Researcher: A binder for this site has to cover greasy side chains while accommodating the charged and polar groups beside them. The target is a protein listed as Norphogenetic, from Paramuricea clavata, possibly just one domain of it.

Target sequence: MILINETDLHHAVVSYIRDNYPEAVIVPGLGEYQDTVSKRCDAWKKGYKGGQPDLIIENPMGKYKGFAIEFKSPKGTGVASERQVLWLQKLMRMGYMVMTPDDLIKTCIRINEYFSLKKTVRKVAVKITASGVKTYRPRFKSDKY

Starting minibinder: HPTKEELLEIIARDIEQFRQDMSDWSEAKANYGPDSPESKGAKANVDAILKILFAAIREYMAQ

In silico complex, binder last:
Amino acid sequence: MILINETDLHHAVVSYIRDNYPEAVIVPGLGEYQDTVSKRCDAWKKGYKGGQPDLIIENPMGKYKGFAIEFKSPKGTGVASERQVLWLQKLMRMGYMVMTPDDLIKTCIRINEYFSLKKTVRKVAVKITASGVKTYRPRFKSDKY
Amino acid sequence: HPTKEELLEIIARDIEQFRQDMSDWSEAKANYGPDSPESKGAKANVDAILKILFAAIREYMAQ
């Protein structure tokens, strides 16, 4: 087993995704940047909940709605906190693939497997502008909704 | 044409170099500031080793 600390693993995995899957839509948890009471309070008011996964890939693939990753302690003896477990269980029930890795190679393999699944993309006639989302009614009769 | 076992050894070495380069970048930011030439050079080393590492990982997976 090749030991890598959680911060470096997170950095390397994001770099791997950016290099190999540049169209991926990823959302980081960034809980560690909430290092004051004021920042934590603001985040909570804006919807942050403790234990949120370190990284979520929002691209739906195959039967999965997304892929949530919670990086573990570098010694491989780390356990997910109770809050982290609850988050991952909820996401799994909602159709997300989940992983709690401590190894770069295994994580890269799983990411490749995830993106090898069939894309599940829906085309919609929606326009987003600086003023917000507008419902667009296309002139073509082929619009199914 | 390395074997899968030889690739694992290469990957392990590259991960250790990556960890060192990350540490060096963190030190450079602390000593010279995040936008300094020293920090930009240290970051470039991090980016370079990641390219090498990912190529080795891709080769490992291709076998």

Modeller: The binder lays two helices against a mostly helical surface. The structures and outcomes here are all computed, so however plausible, none is a measurement.

Researcher: Would substituting A12G, F54N and R58K make the binder worse or better?

Modeller: Far worse, by prediction, with no reliable pose. In the binder's first helix, Ala12 touches target Ile2. In its second, Phe54 lies against target Ser15, Tyr16 and Asp19, and Arg58 hydrogen-bonds to target Asn20. Losing the ring's packing could matter, but the substitutions can't be separated.

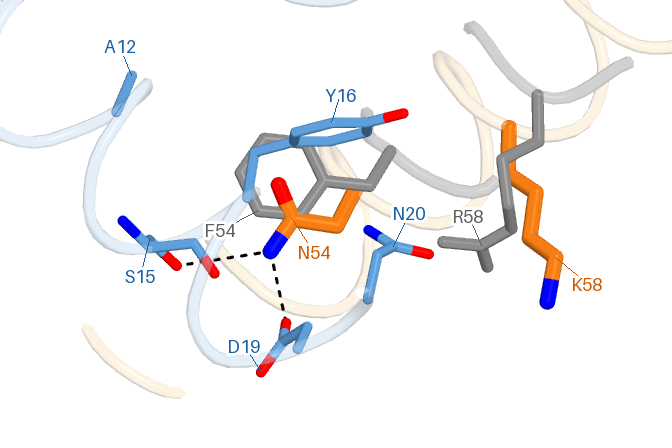
F54N and R58K near target Tyr16, Asp19 and Asn20, with old side chains gray, new ones orange and target residues blue. Dashes in these pictures mark polar contacts in a single prediction; the text counts only contacts that most of the models share.

Researcher: Assume I15T and M61Y go into the starting design. Is binding predicted to drop?

Modeller: Yes, sharply, leaving the placement uncertain. Binder Ile15, in the first helix, meets target Ile2 and Leu104, while Met61, late in the second, meets target Ile109 and Asn112. Threonine may be too polar, or tyrosine too bulky.

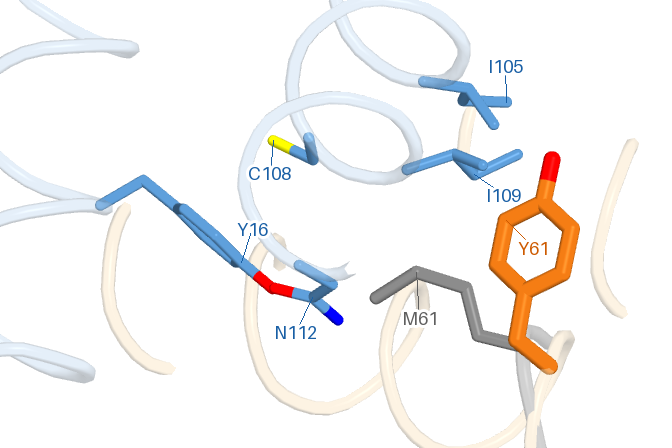
M61Y, overlaid on the earlier pose, near target Cys108, Ile109 and Asn112.

Researcher: What's the likely effect of Y60H?

Modeller: A large predicted loss. Binder Tyr60, in the second helix, rests on target Ile105, and the variant has no dependable pose. Histidine's smaller, more polar ring presumably covers that hydrocarbon less well.

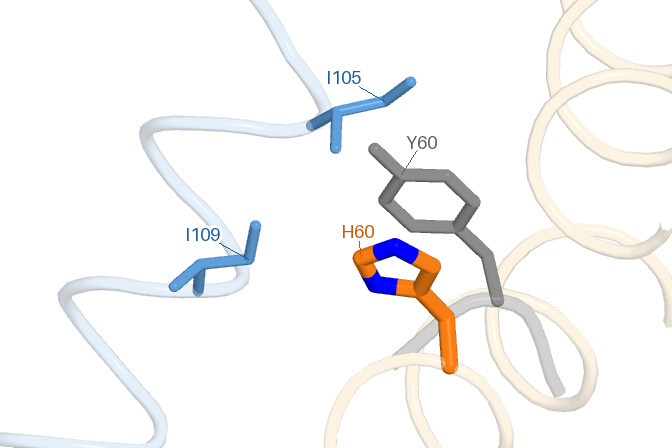
Y60H beside target Ile105 and Ile109.

Researcher: Do D14Y and S23K together raise, lower or preserve binding?

Modeller: They raise predicted binding, giving the best design so far. Neither first-helix position holds a steady target contact before or after, so contacts don't explain the gain.

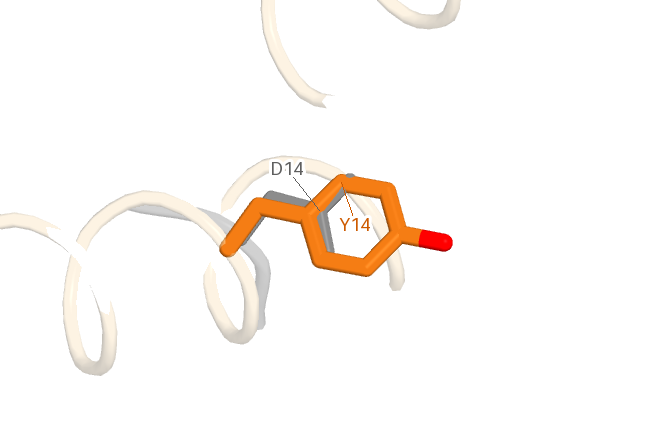
D14Y, with no target residue close enough to draw.

Researcher: Carrying those forward, would A12M, F54E and I57Q make things worse or better?

Modeller: Much worse, with no convincing pose predicted. Besides altering binder Ala12 and Phe54, this step makes Ile57 polar, where the second helix covers target Leu104, Ile105 and Cys108. Glutamate might also be repelled by target Asp19.

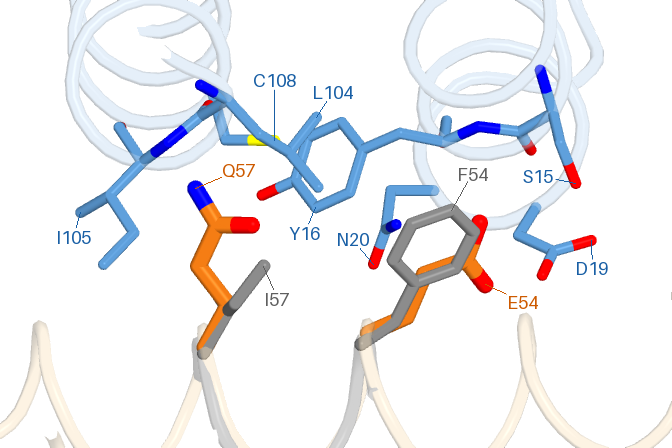
I57Q and F54E, overlaid on the earlier pose, near target Tyr16, Asp19, Leu104 and Cys108.

Researcher: Suppose A12L and I15E are introduced. Does predicted binding fall?

Modeller: Yes, steeply, and the pose becomes unclear. Both binder positions contact target Ile2, with Ile15 also reaching target Ile4 in the best design so far. Burying a carboxylate against that greasy loop is probably costly, though leucine may contribute.

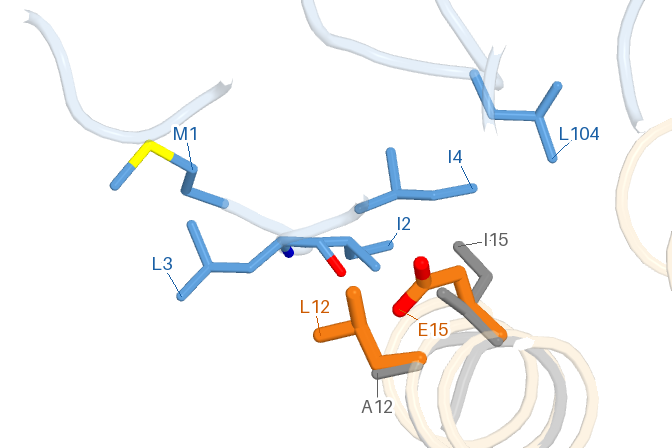
I15E and A12L, overlaid on the earlier pose, near target Ile2, Ile4 and Leu104.

Researcher: What should we expect from I15L with F54R?

Modeller: A large loss in modelled binding, without a trustworthy pose. Leucine keeps binder position 15 hydrophobic but reshapes it. Arginine could in principle pair with target Asp19, yet it removes the ring lying against target Tyr16. Either could be responsible.

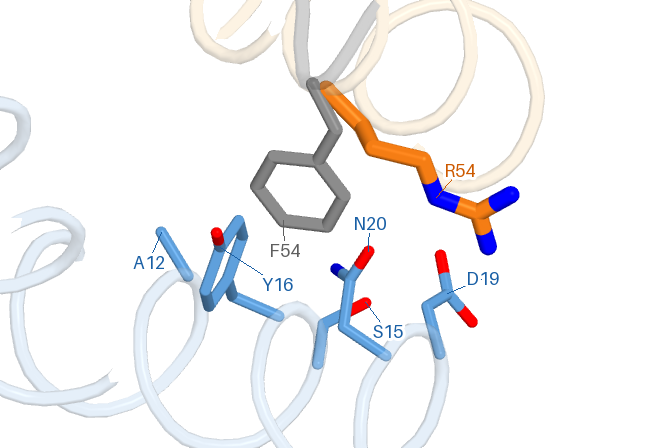
F54R, overlaid on the earlier pose, near target Ser15, Tyr16 and Asp19.

Researcher: Does K51H raise, lower or preserve binding?

Modeller: It lowers predicted binding. Binder Lys51, in the second helix, forms a salt bridge with target Asp19, whereas histidine makes no lasting contact. Being shorter and mostly neutral, it probably lacks the reach and charge.

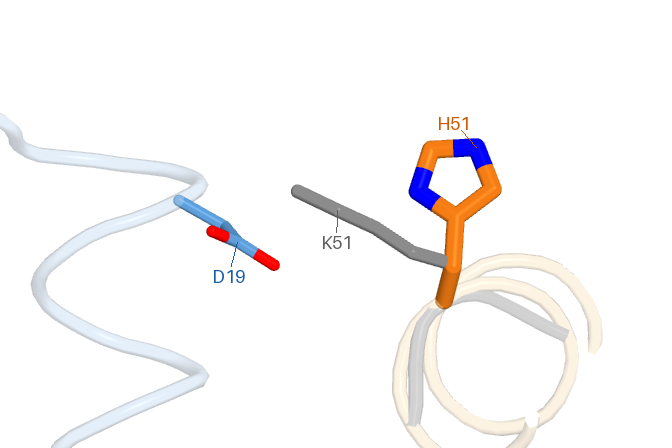
K51H beside target Asp19.

Researcher: Would M61I make the binder worse or better?

Modeller: Better, as computed, and it joins the best design so far. Methionine touches target Ile109 and Asn112, while isoleucine settles against target Cys108 and Ile109. A compact, less flexible hydrocarbon seems to suit this nonpolar patch.

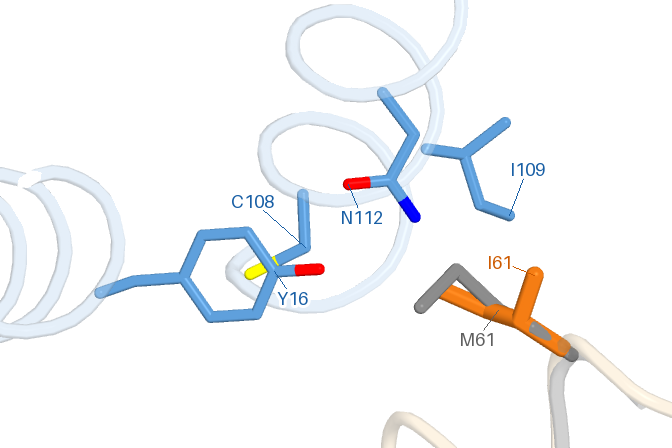
M61I among target Tyr16, Cys108, Ile109 and Asn112.

Researcher: Assume Y60R and I61R come next. Is a drop predicted?

Modeller: Yes, a large one, with no settled pose. The original side chains cover target Ile105, Cys108 and Ile109, a surface that offers arginines no opposite charge to repay shedding their water.

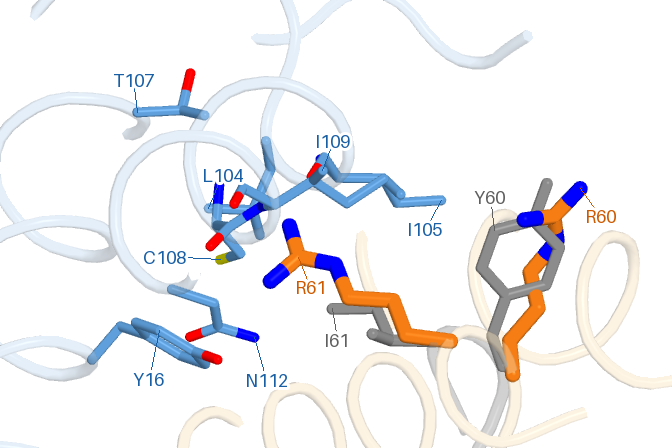
I61R and Y60R, overlaid on the earlier pose, near target Ile105, Cys108 and Ile109.

Researcher: What's the likely effect of R19S, L50H and I61F?

Modeller: Likely a major loss, and the binder can't be placed with confidence. Its first-helix Arg19 only grazes target Leu3, Ile4, Asn5 and Asp8, while its second-helix Leu50 sits on target Ala12. Histidine adds polarity there, and phenylalanine might crowd target Cys108 and Ile109, but no single cause is isolated.

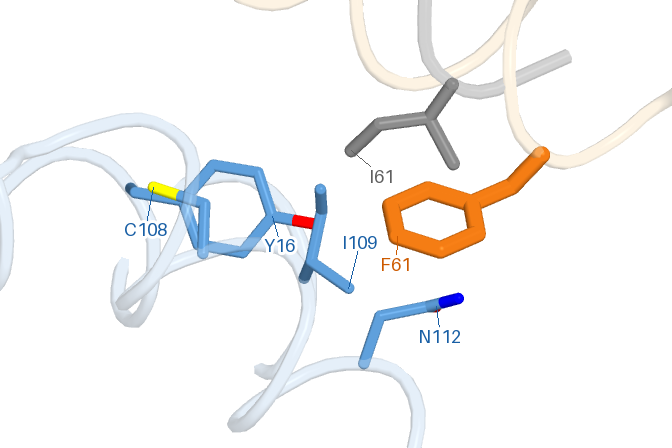
I61F near target Tyr16, Cys108 and Ile109.

Researcher: Does I11V raise, lower or preserve binding?

Modeller: It roughly preserves predicted binding, and isn't kept. Both side chains reach target Ile105 from the first helix, so isoleucine's extra carbon appears dispensable.

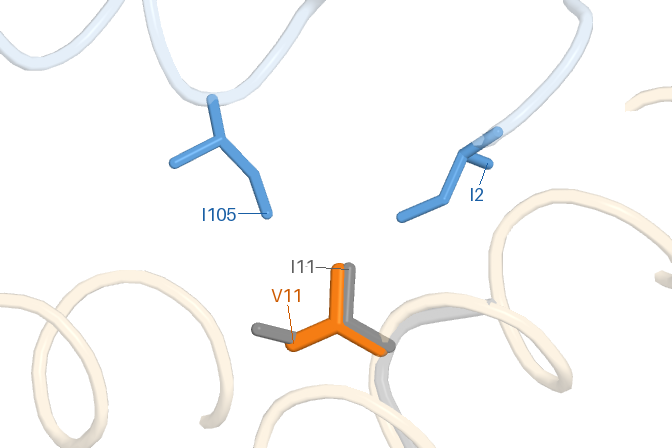
I11V beside target Ile2 and Ile105.

Researcher: Would M22F with F54P be worse or better?

Modeller: Far worse in the prediction, with no credible pose. Binder Met22, in the first helix, lies against target Asp8 and His11, where a ring adds bulk. Proline removes the aromatic contact with target Tyr16 and may also kink the second helix.

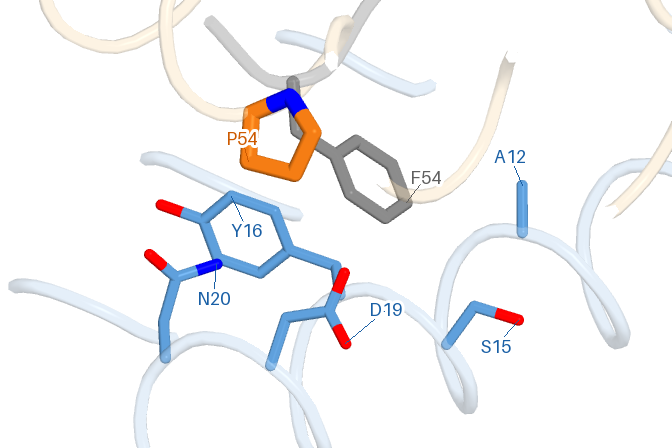
F54P, overlaid on the earlier pose, near target Ser15, Tyr16 and Asp19.

Researcher: Suppose E6Q, R19S and M22R are introduced. Is binding predicted to drop?

Modeller: No, it's predicted to rise, and all three enter the best design so far. Binder Ser19 hydrogen-bonds to target Asp8, which arginine there only brushed. Binder Arg22 keeps methionine's packing, adding a salt bridge to target Asp8 and a hydrogen bond to target His11. Position 6, also in the first helix, has no steady contact either way. Binder Phe18 loses touch with target Ile4, and binder Trp25 with target His11. The new polar bonds plausibly outweigh that, though no substitution earns the credit alone.

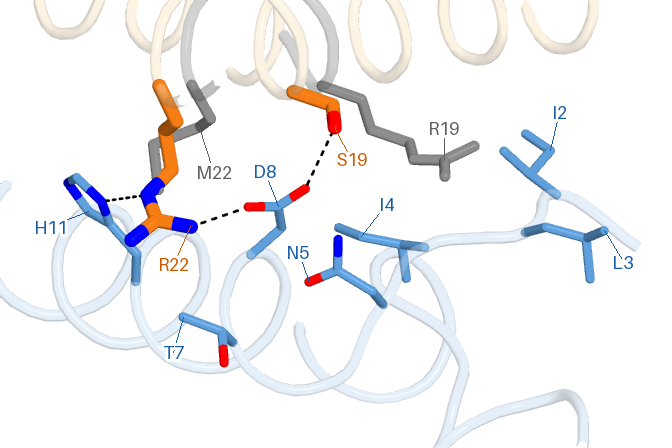
M22R and R19S near target Asn5, Asp8 and His11.

Researcher: What's the likely effect of L50F and I61V?

Modeller: A large predicted loss, with the pose unresolved. Phenylalanine may be too big against target Ala12, or valine too short for target Ile109, by now the only partner of binder Ile61.

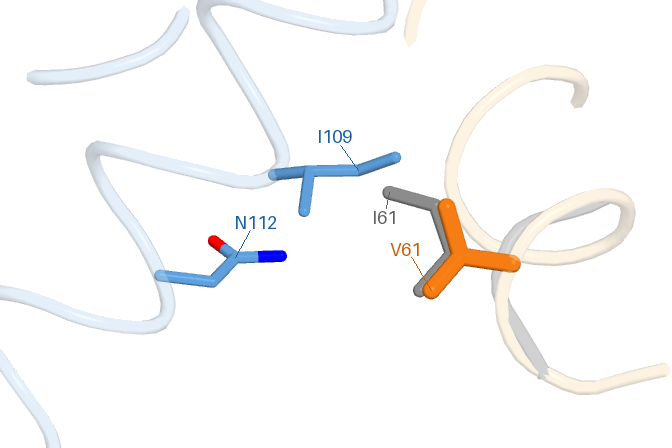
I61V, overlaid on the earlier pose, near target Ile109 and Asn112.

Researcher: Do K51Y, F54W and I57W raise, lower or preserve binding?

Modeller: They greatly lower predicted binding, and no firm pose emerges. Tyrosine gives up the charge paired with target Asp19. The tryptophans may overfill the spaces against target Ala12 and Tyr16, and against target Leu104 and Cys108.

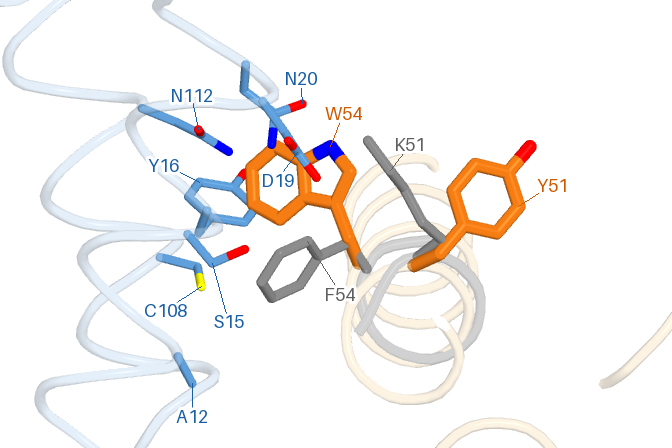
F54W and K51Y, overlaid on the earlier pose, near target Ala12, Tyr16 and Asp19.

Researcher: Which design is best overall?

Modeller: The one carrying E6Q, D14Y, R19S, M22R, S23K and M61I. It has a confidently modelled interface and is predicted to bind far better than the start.

Final sequence: HPTKEQLLEIIARYIEQFSQDRKDWSEAKANYGPDSPESKGAKANVDAILKILFAAIREYIAQ

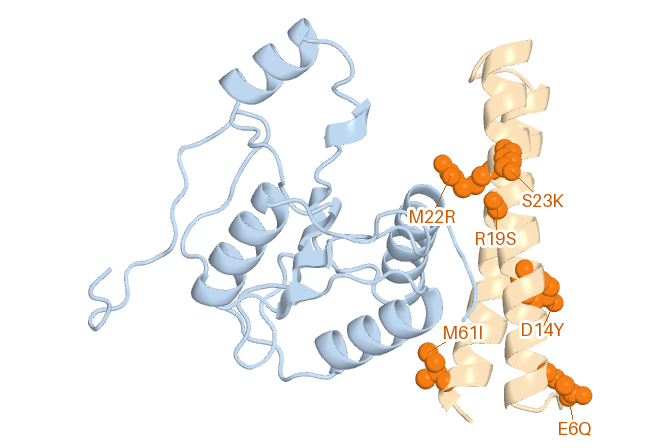
The whole final complex, with the target pale blue, the binder pale orange and changed side chains as orange spheres.

Researcher: What does this target want from a binder?

Modeller: The predictions favor closely fitted hydrophobic side chains with polar partners alongside. Binder Ile11, Ala12 and Ile15 cover the target's loop around Ile2, with valine tolerated at 11. Binder Leu53, Ile57, Tyr60 and Ile61 cover the target helix from Leu104 to Ile109, while binder Phe18, Leu50 and Phe54 lie along the target helix bearing Ala12 and Tyr16. For polar pairing, they favor binder Ser19 and Arg22 at target Asp8, with Arg22 also bonding to target His11, binder Lys51 at target Asp19, and binder Arg58 at target Asn20.

The clearest things to avoid are histidine in place of binder Tyr60 or Lys51. The predictions also discourage replacing Phe54 or putting charge or extra bulk into the hydrophobic contacts, though that evidence comes only from combined substitutions.